The target is a MoaD/ThiS family protein from Robiginitomaculaceae.

Target sequence: MQNIQVEFFGRISDRMGSKRFCDLDSAGMTVGQLRARLANDYEYDELLKPSIRPVINDVMVPEDTVISSQDRVAFFSPLSGG

Starting nanobody, numbered sequentially along the chain: EVQLVESGGGLVQAGGSLRLSCVASGIGASLKVMAWYRQPPGNERDWVATIGRRSTYYADSVKGRFTVSRDNAKNTLYLQMNSLEPEDTATYYCWDELRNIWGQGTLVTVSS

A model of the two together, with the target as the first chain:
Amino acid sequence: MQNIQVEFFGRISDRMGSKRFCDLDSAGMTVGQLRARLANDYEYDELLKPSIRPVINDVMVPEDTVISSQDRVAFFSPLSGG
Amino acid sequence: EVQLVESGGGLVQAGGSLRLSCVASGIGASLKVMAWYRQPPGNERDWVATIGRRSTYYADSVKGRFTVSRDNAKNTLYLQMNSLEPEDTATYYCWDELRNIWGQGTLVTVSS
């Protein structure tokens, strides 16, 4: 089983912290599956908001993008207006 | 193993209502993080709503008109659609986001 570093930016980092190491399933998983797992396991539905943007290797990606073991994964919440 | 089956679609006049169902079956079927998407004819799938453990989120175009809910005892996800408009015409899909499993879809046609 491989793991990856996942980073959290903006308001969501208050609950998730700035980074976590997460195990990848050996069959692979998409960034959307990872988000859903984190939201479920940490009971933090905020990660499911459409404004939370998944990023792999500094590029915004669709939720169906498959994560590889060498990828850098991040989730960004928007900054408050104002 | 887990399968999703949508039902409840049909023809309805503008201003009307429909309730869609999505039943999850199979070993380990339980509803956790679920979503509704729709695909208008000739277009890509658009996000409609997401339901997590305690929260729901809606696309701006359906806010106030659509309500997602679930019955965990029946492993069933619902989409209540009120004040339907012709632009709501689409095939509606439920999605188990955690498992990345899609249903087959149910067609909703809204006539003026």
């Amino acid at each position: 089983m491989q793991n990856i570093q996942v980073e959290f930016f903006g308001r969501i980092s208050d609950r998730m912290g700035s980074k976590r190491f997460c195990d990848l399933d050996s069959a692979g998983m998409t960034v959307g599956q990872l988000r859903a797992r984190l939201a479920n396991d940490y009971e933090y539905d905020e990660l499911l908001k459409p404004s939370i943007r998944p990023v792999i290797n500094d590029v915004m990606v669709p939720e169906d993008t498959v994560i590889s073991s060498q990828d850098r994964v991040a989730f960004f919440s928007p900054l408050s207006g104002g | 193993e887990v399968q999703l089956v949508e039902s409840g679609g049909g023809l309805v006049q503008a201003g009307g209502s429909l309730r869609l169902s999505c039943v999850a079956s199979g070993i380990g079927a339980s509803l956790k993080v679920m979503a509704w998407y729709r695909q208008p004819p000739g277009n890509e799938r658009d996000w409609v709503a997401t339901i997590g453990r305690r929260s729901t989120y809606y696309a701006d175009s359906v806010k106030g008109r659509f309500t997602v809910s679930r019955d965990n005892a029946k492993n069933t996800l619902y989409l209540q659609m009120n004040s339907l408009e012709p632009e709501d015409t689409a095939t509606y899909y439920c999605w188990d986001e955690l498992r990345n499993i899609w249903g087959q879809g149910t067609l909703v046609t809204v006539s003026s």

All structures and outcomes here are model predictions, and none has been checked by experiment.

The first variant is S55N+Y57L, in the binder's CDR2. S55 hydrogen-bonds to target D45 through both backbone and side chain, while Y57 bonds to the D45 backbone and lies against target L48, K49 and P50. With the starting design as the incumbent, the predicted binding outcome is a loss. The model finds no reliable placement for the variant, and either change could be responsible.

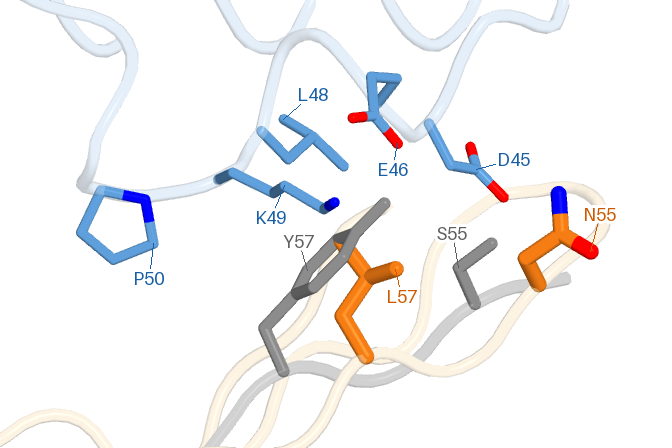
S55N+Y57L near target D45, L48, K49 and P50, with old side chains gray, new ones orange and target residues blue. Only one of the repeated predictions is pictured each time, with dashes for its possible hydrogen bonds; the text follows the consensus of the predictions, so the two can differ.

In K32T+E97M, the CDR1 lysine only grazes target N40. The CDR3 glutamate rests on target A36 and forms a salt bridge with R35, but also sits near the like-charged E63. As modeled, the pair appears to enhance binding, and it becomes the incumbent. T32 still grazes N40, and M97 keeps the A36 contact. A neutral side chain may suit a spot flanked by opposite charges, though the two changes are not tested apart.

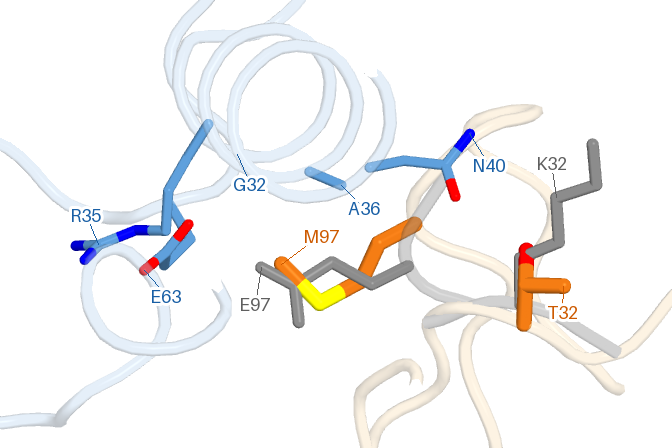
K32T+E97M with target R35, A36, N40 and E63.

G52K+W95R replaces a CDR2 glycine that brushes target D45 and L48, and a CDR3 tryptophan at the edge of target T30, G32 and E63. The pair is predicted to weaken affinity sharply. No dependable complex emerges. Lysine may not fit in the space glycine occupies, or the tryptophan may support the binder's own structure.

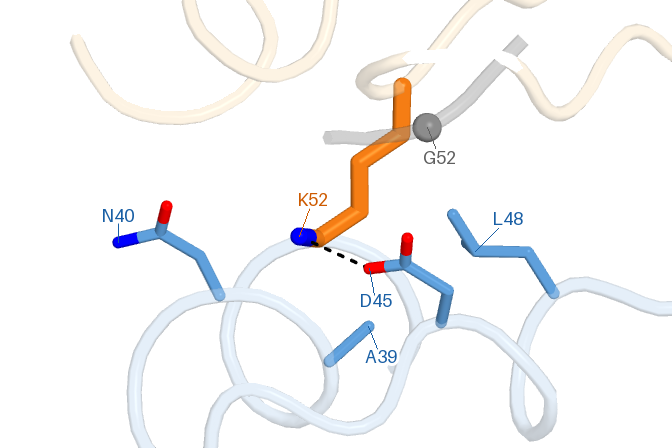
G52K with target N40, D45 and L48.

M97R puts a positive charge on the binder where methionine rests against target A36. Calculations indicate that it disfavors complex formation. R97 forms a salt bridge with target E63 but lies close to R35, mirroring the glutamate's conflict. Elsewhere, binder T32 gains a hydrogen bond to target N40, and binder Y57 loses its packing against D45. Either charge at 97 seems to meet a repelling neighbor.

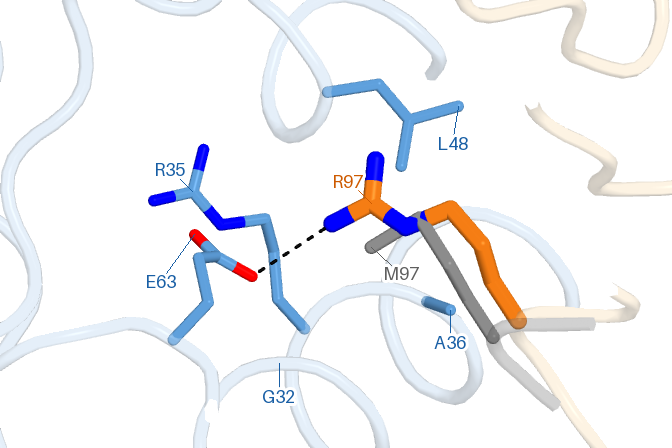
M97R with target R35, A36 and E63.

S55P+Y57D alters the two binder residues that bond to target D45, the tyrosine also covering L48, K49 and P50. Against the incumbent, the predicted result is a large loss. The binding geometry is uncertain, but proline has no backbone NH to donate, and aspartate would bring negative charge toward acidic D45. Both could contribute.

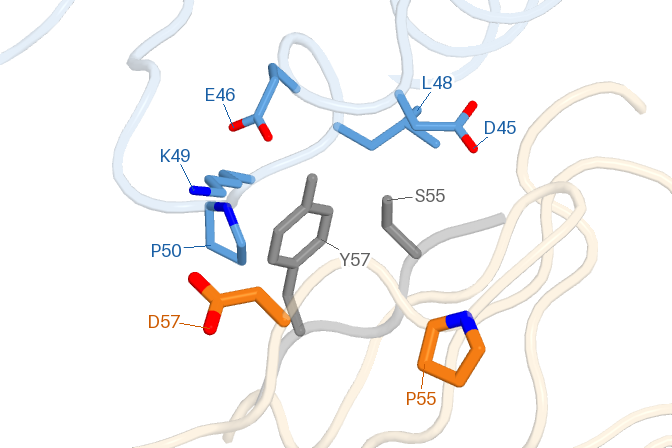
S55P+Y57D with target D45, E46, L48, K49 and P50.

R99H changes a CDR3 arginine that scarcely reaches target Q33. In the model it appears to leave binding about the same, so the incumbent stays. Histidine makes equally faint contact, which suggests that this position contributes little.

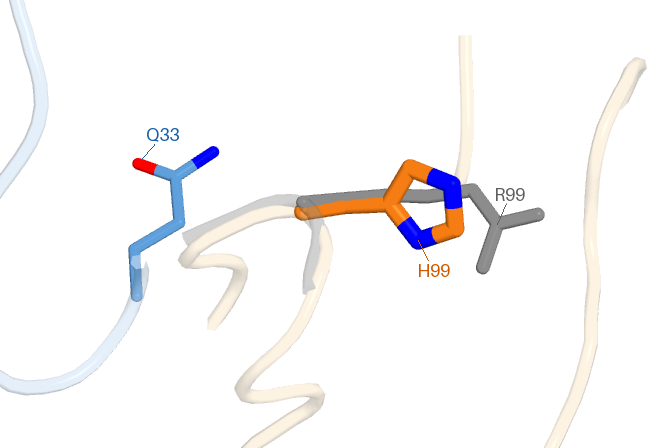
R99H with target Q33.

V33L+G52D enlarges the CDR1 valine that sits against target A36 and L48, and replaces the glycine next to target D45. Predicted affinity falls steeply. The model cannot settle on a pose. Leucine may overfill a snug site, and aspartate could crowd or repel D45.

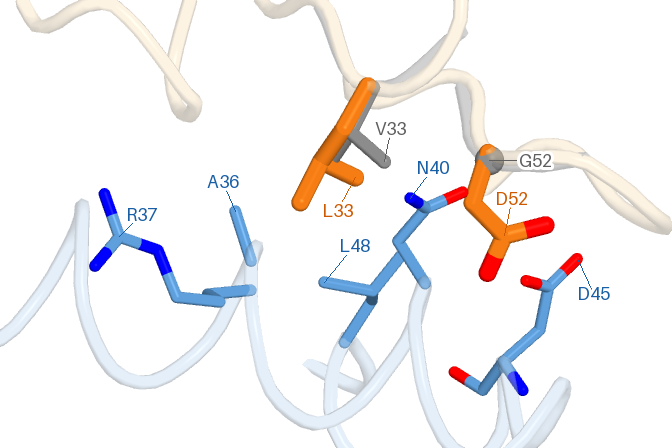
V33L+G52D laid onto the earlier design's pose, with target A36, D45 and L48.

G52M+M97H replaces the binder glycine bordering target D45 and L48, along with the methionine on target A36. By calculation, the pair strongly disfavors complex formation. There are no trustworthy contacts to inspect. Methionine at 52 is uncharged, so bulk may be the trouble there, although H97 could also be at fault.

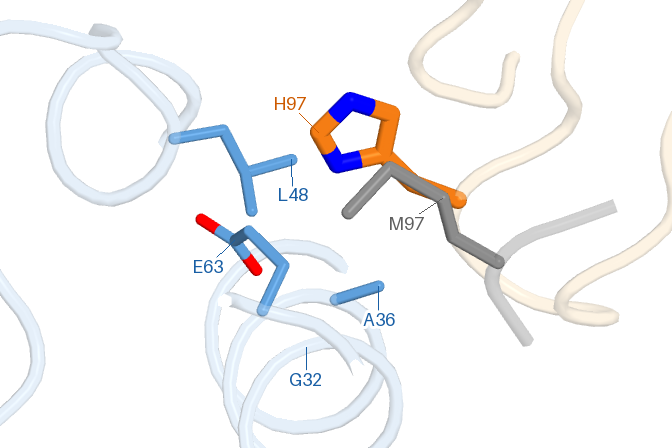
M97H with target G32, A36, L48 and E63.

Y57L on its own removes the binder's hydroxyl bond to the target D45 backbone and the ring that spans D45, L48, K49 and P50. The predicted outcome is a gain, and this variant becomes the incumbent. L57 touches just L48 and K49, and its neighbors adjust. Binder V33 reaches target N40, R54 reaches E43, and M97 shifts from A36 to L48, while R53 loses a hydrogen bond to N40 and S55 lies less closely against D45. The smaller side chain may let the binder seat better. In hindsight, S55N is the likelier problem in the first variant, though the background differs.

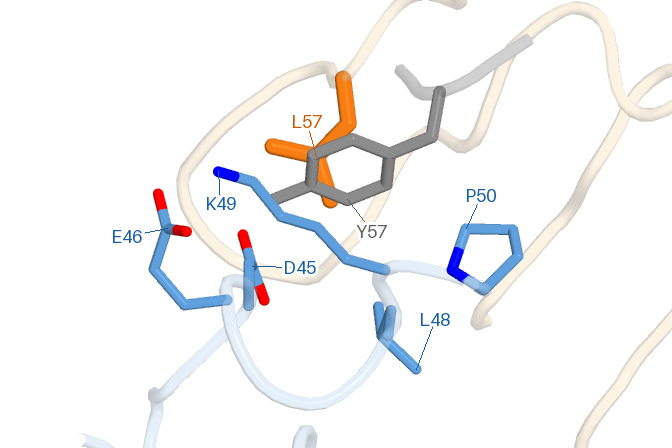
Y57L with target D45, L48, K49 and P50.

G52V+M97K changes two binder residues near target L48, which the glycine skims and the methionine now presses against. The pair appears to impair modeled binding severely. No credible pose is found. A branched side chain at 52 and a positive charge near target R35 are both plausible causes.

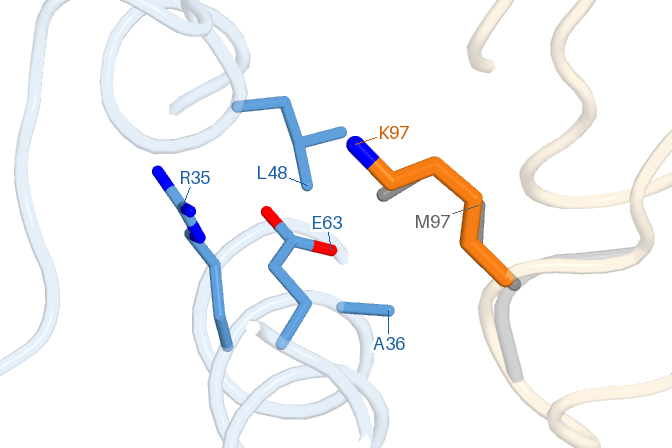
M97K with target R35, A36, L48 and E63.

T50S+G52A removes a methyl group from the CDR2 threonine touching target L48 and adds one to the glycine beside target D45. Affinity is predicted to drop sharply. The complex is again poorly defined. Even alanine may be too large at 52, or serine may leave L48 less well covered.

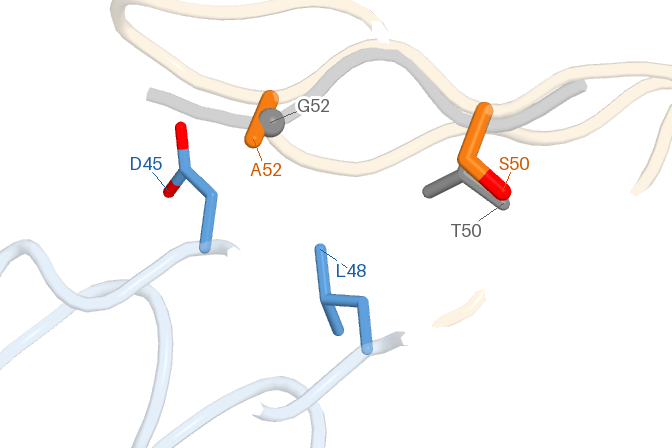
T50S+G52A with target D45 and L48.

R53E+S55R alters two CDR2 residues that hydrogen-bond to target D45. The arginine also forms a salt bridge with target E43 and bonds to the N40 backbone. Calculations show the pair strongly disfavoring the complex. Without a reliable pose the cause is conjecture, but E53 would face an acidic patch, and R55 may be too long to bond as serine does.

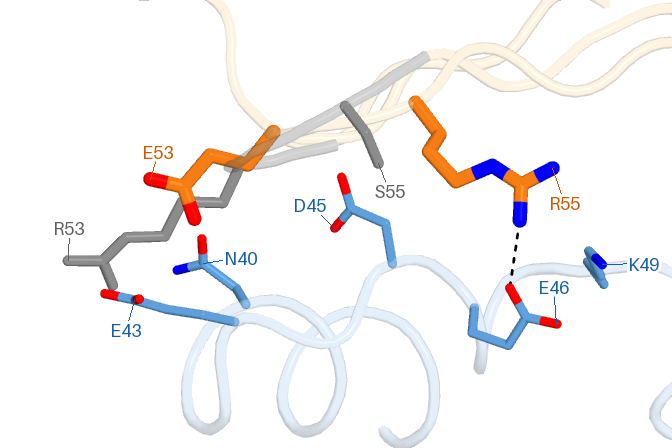
R53E+S55R with target N40, E43 and D45.

L57Y+M97I restores tyrosine where the binder's leucine meets target L48 and K49, and swaps the methionine on L48 for a branched residue. The predicted outcome relative to the incumbent is a large loss. Y57 recovers its former contacts, binder R53 regains its hydrogen bond to target N40, and I97 sits on A36. Binder R54 and W95 draw away from target E43 and E63, respectively. Undoing Y57L probably costs something, and isoleucine may add to that, but the contacts do not explain so large a drop.

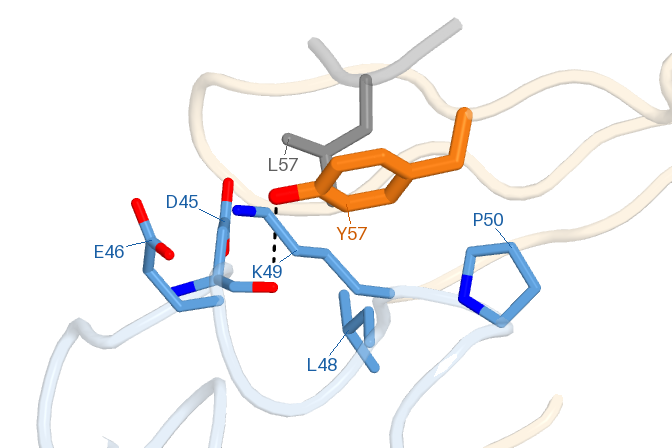
L57Y with target D45, L48, K49 and P50.

L98I moves the branch point of a CDR3 leucine that lies on target A36 and R37 and bonds through its backbone to Q33. The change appears to impair binding in the model. I98 keeps those contacts and adds target N40, while binder W95 loses its contact with target E63. Branching nearer the backbone may nudge the loop out of place.

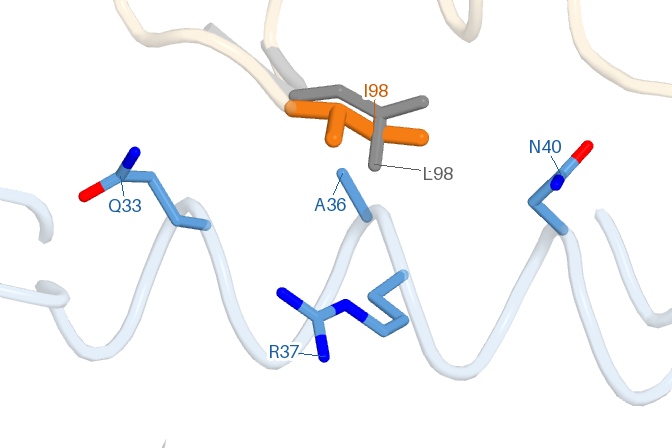
L98I with target Q33, A36, R37 and N40.

T32V+R53K changes a binder threonine with no consistent target contact, and the arginine that engages target N40, E43 and D45. Predicted affinity improves, making this the incumbent. V32 only skims N40. K53 gives up the hydrogen bond to the N40 backbone but keeps the E43 salt bridge and the backbone bond to D45. Positive charge seems to matter more here than arginine's extra bond, although the contacts do not reveal which change brings the gain.

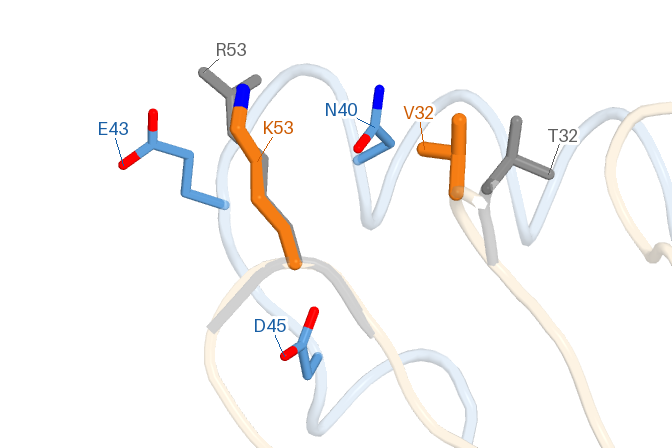
T32V+R53K with target N40, E43 and D45.

T50V replaces a hydroxyl with a methyl group on the binder residue facing target L48. Calculations indicate that it favors complex formation, and it is carried forward. V50 keeps the contact, binder M97 settles against L48, and binder L57 moves from L48 toward target E46. Valine has nearly the same shape as threonine, so the benefit probably comes from a more hydrophobic surface against the leucine.

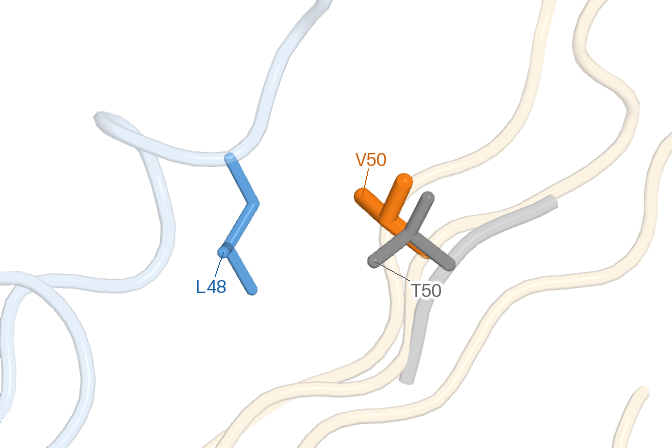
T50V with target L48.

K53L+M97S replaces the binder lysine paired with target E43 and the methionine against target L48. Compared with the incumbent, the prediction is a large loss. The variant has no well-defined pose. Leucine cannot form the salt bridge and serine offers little hydrophobic surface, so either change may matter.

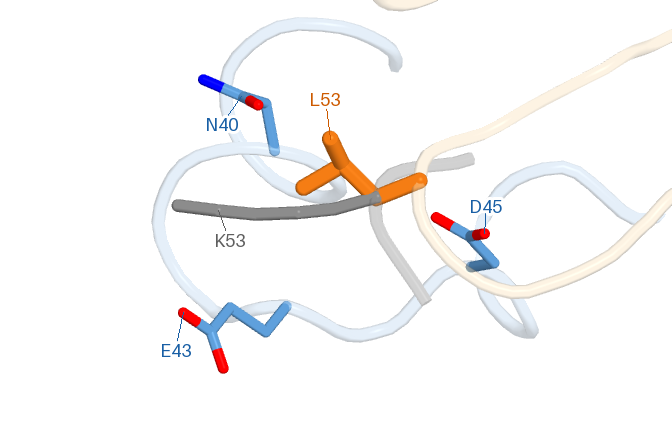
K53L with target N40, E43 and D45.

The best design overall is the incumbent reached with T50V, which carries K32V+T50V+R53K+Y57L+E97M relative to the start. It is predicted to bind far better than the starting nanobody, and its interface is modeled with confidence.

Final sequence: EVQLVESGGGLVQAGGSLRLSCVASGIGASLVVMAWYRQPPGNERDWVAVIGKRSTLYADSVKGRFTVSRDNAKNTLYLQMNSLEPEDTATYYCWDMLRNIWGQGTLVTVSS

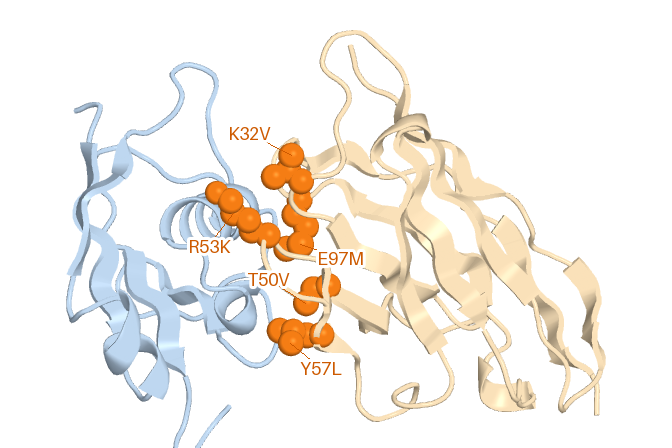
The final complex, with the target pale blue, the binder pale orange and side chains that differ from the start as orange spheres.

The predictions favor a binder that covers target A36 and L48 with well-fitted hydrophobic side chains: V33, V50, M97 and L98. Shape matters, as leucine outperforms isoleucine at 98. Binder L57 is preferred over tyrosine and ends up along target D45, E46 and K49, with framework W47 against K49 and P50. Binder W95 touches target E63, and L98 and N100 meet target Q33.

The target's acidic patch appears to want positive charge and backbone hydrogen bonds from CDR2. Binder K53 and R54 form salt bridges with target E43, the backbones of binder residues 53 to 55 bond to target D45, and the small S55 side chain adds another bond. Binder positions 32 and 99 make little contact.

The predictions argue against a charge at binder position 97, which lies between target R35 and E63. They also favor keeping G52, S55 and a positive residue at 53, since every variant that gives up one of these fares worse, though always alongside a second change. Extra contacts alone are a poor reason to keep a residue, as both Y57 and I98 touch more of the target than the leucines predicted to bind better.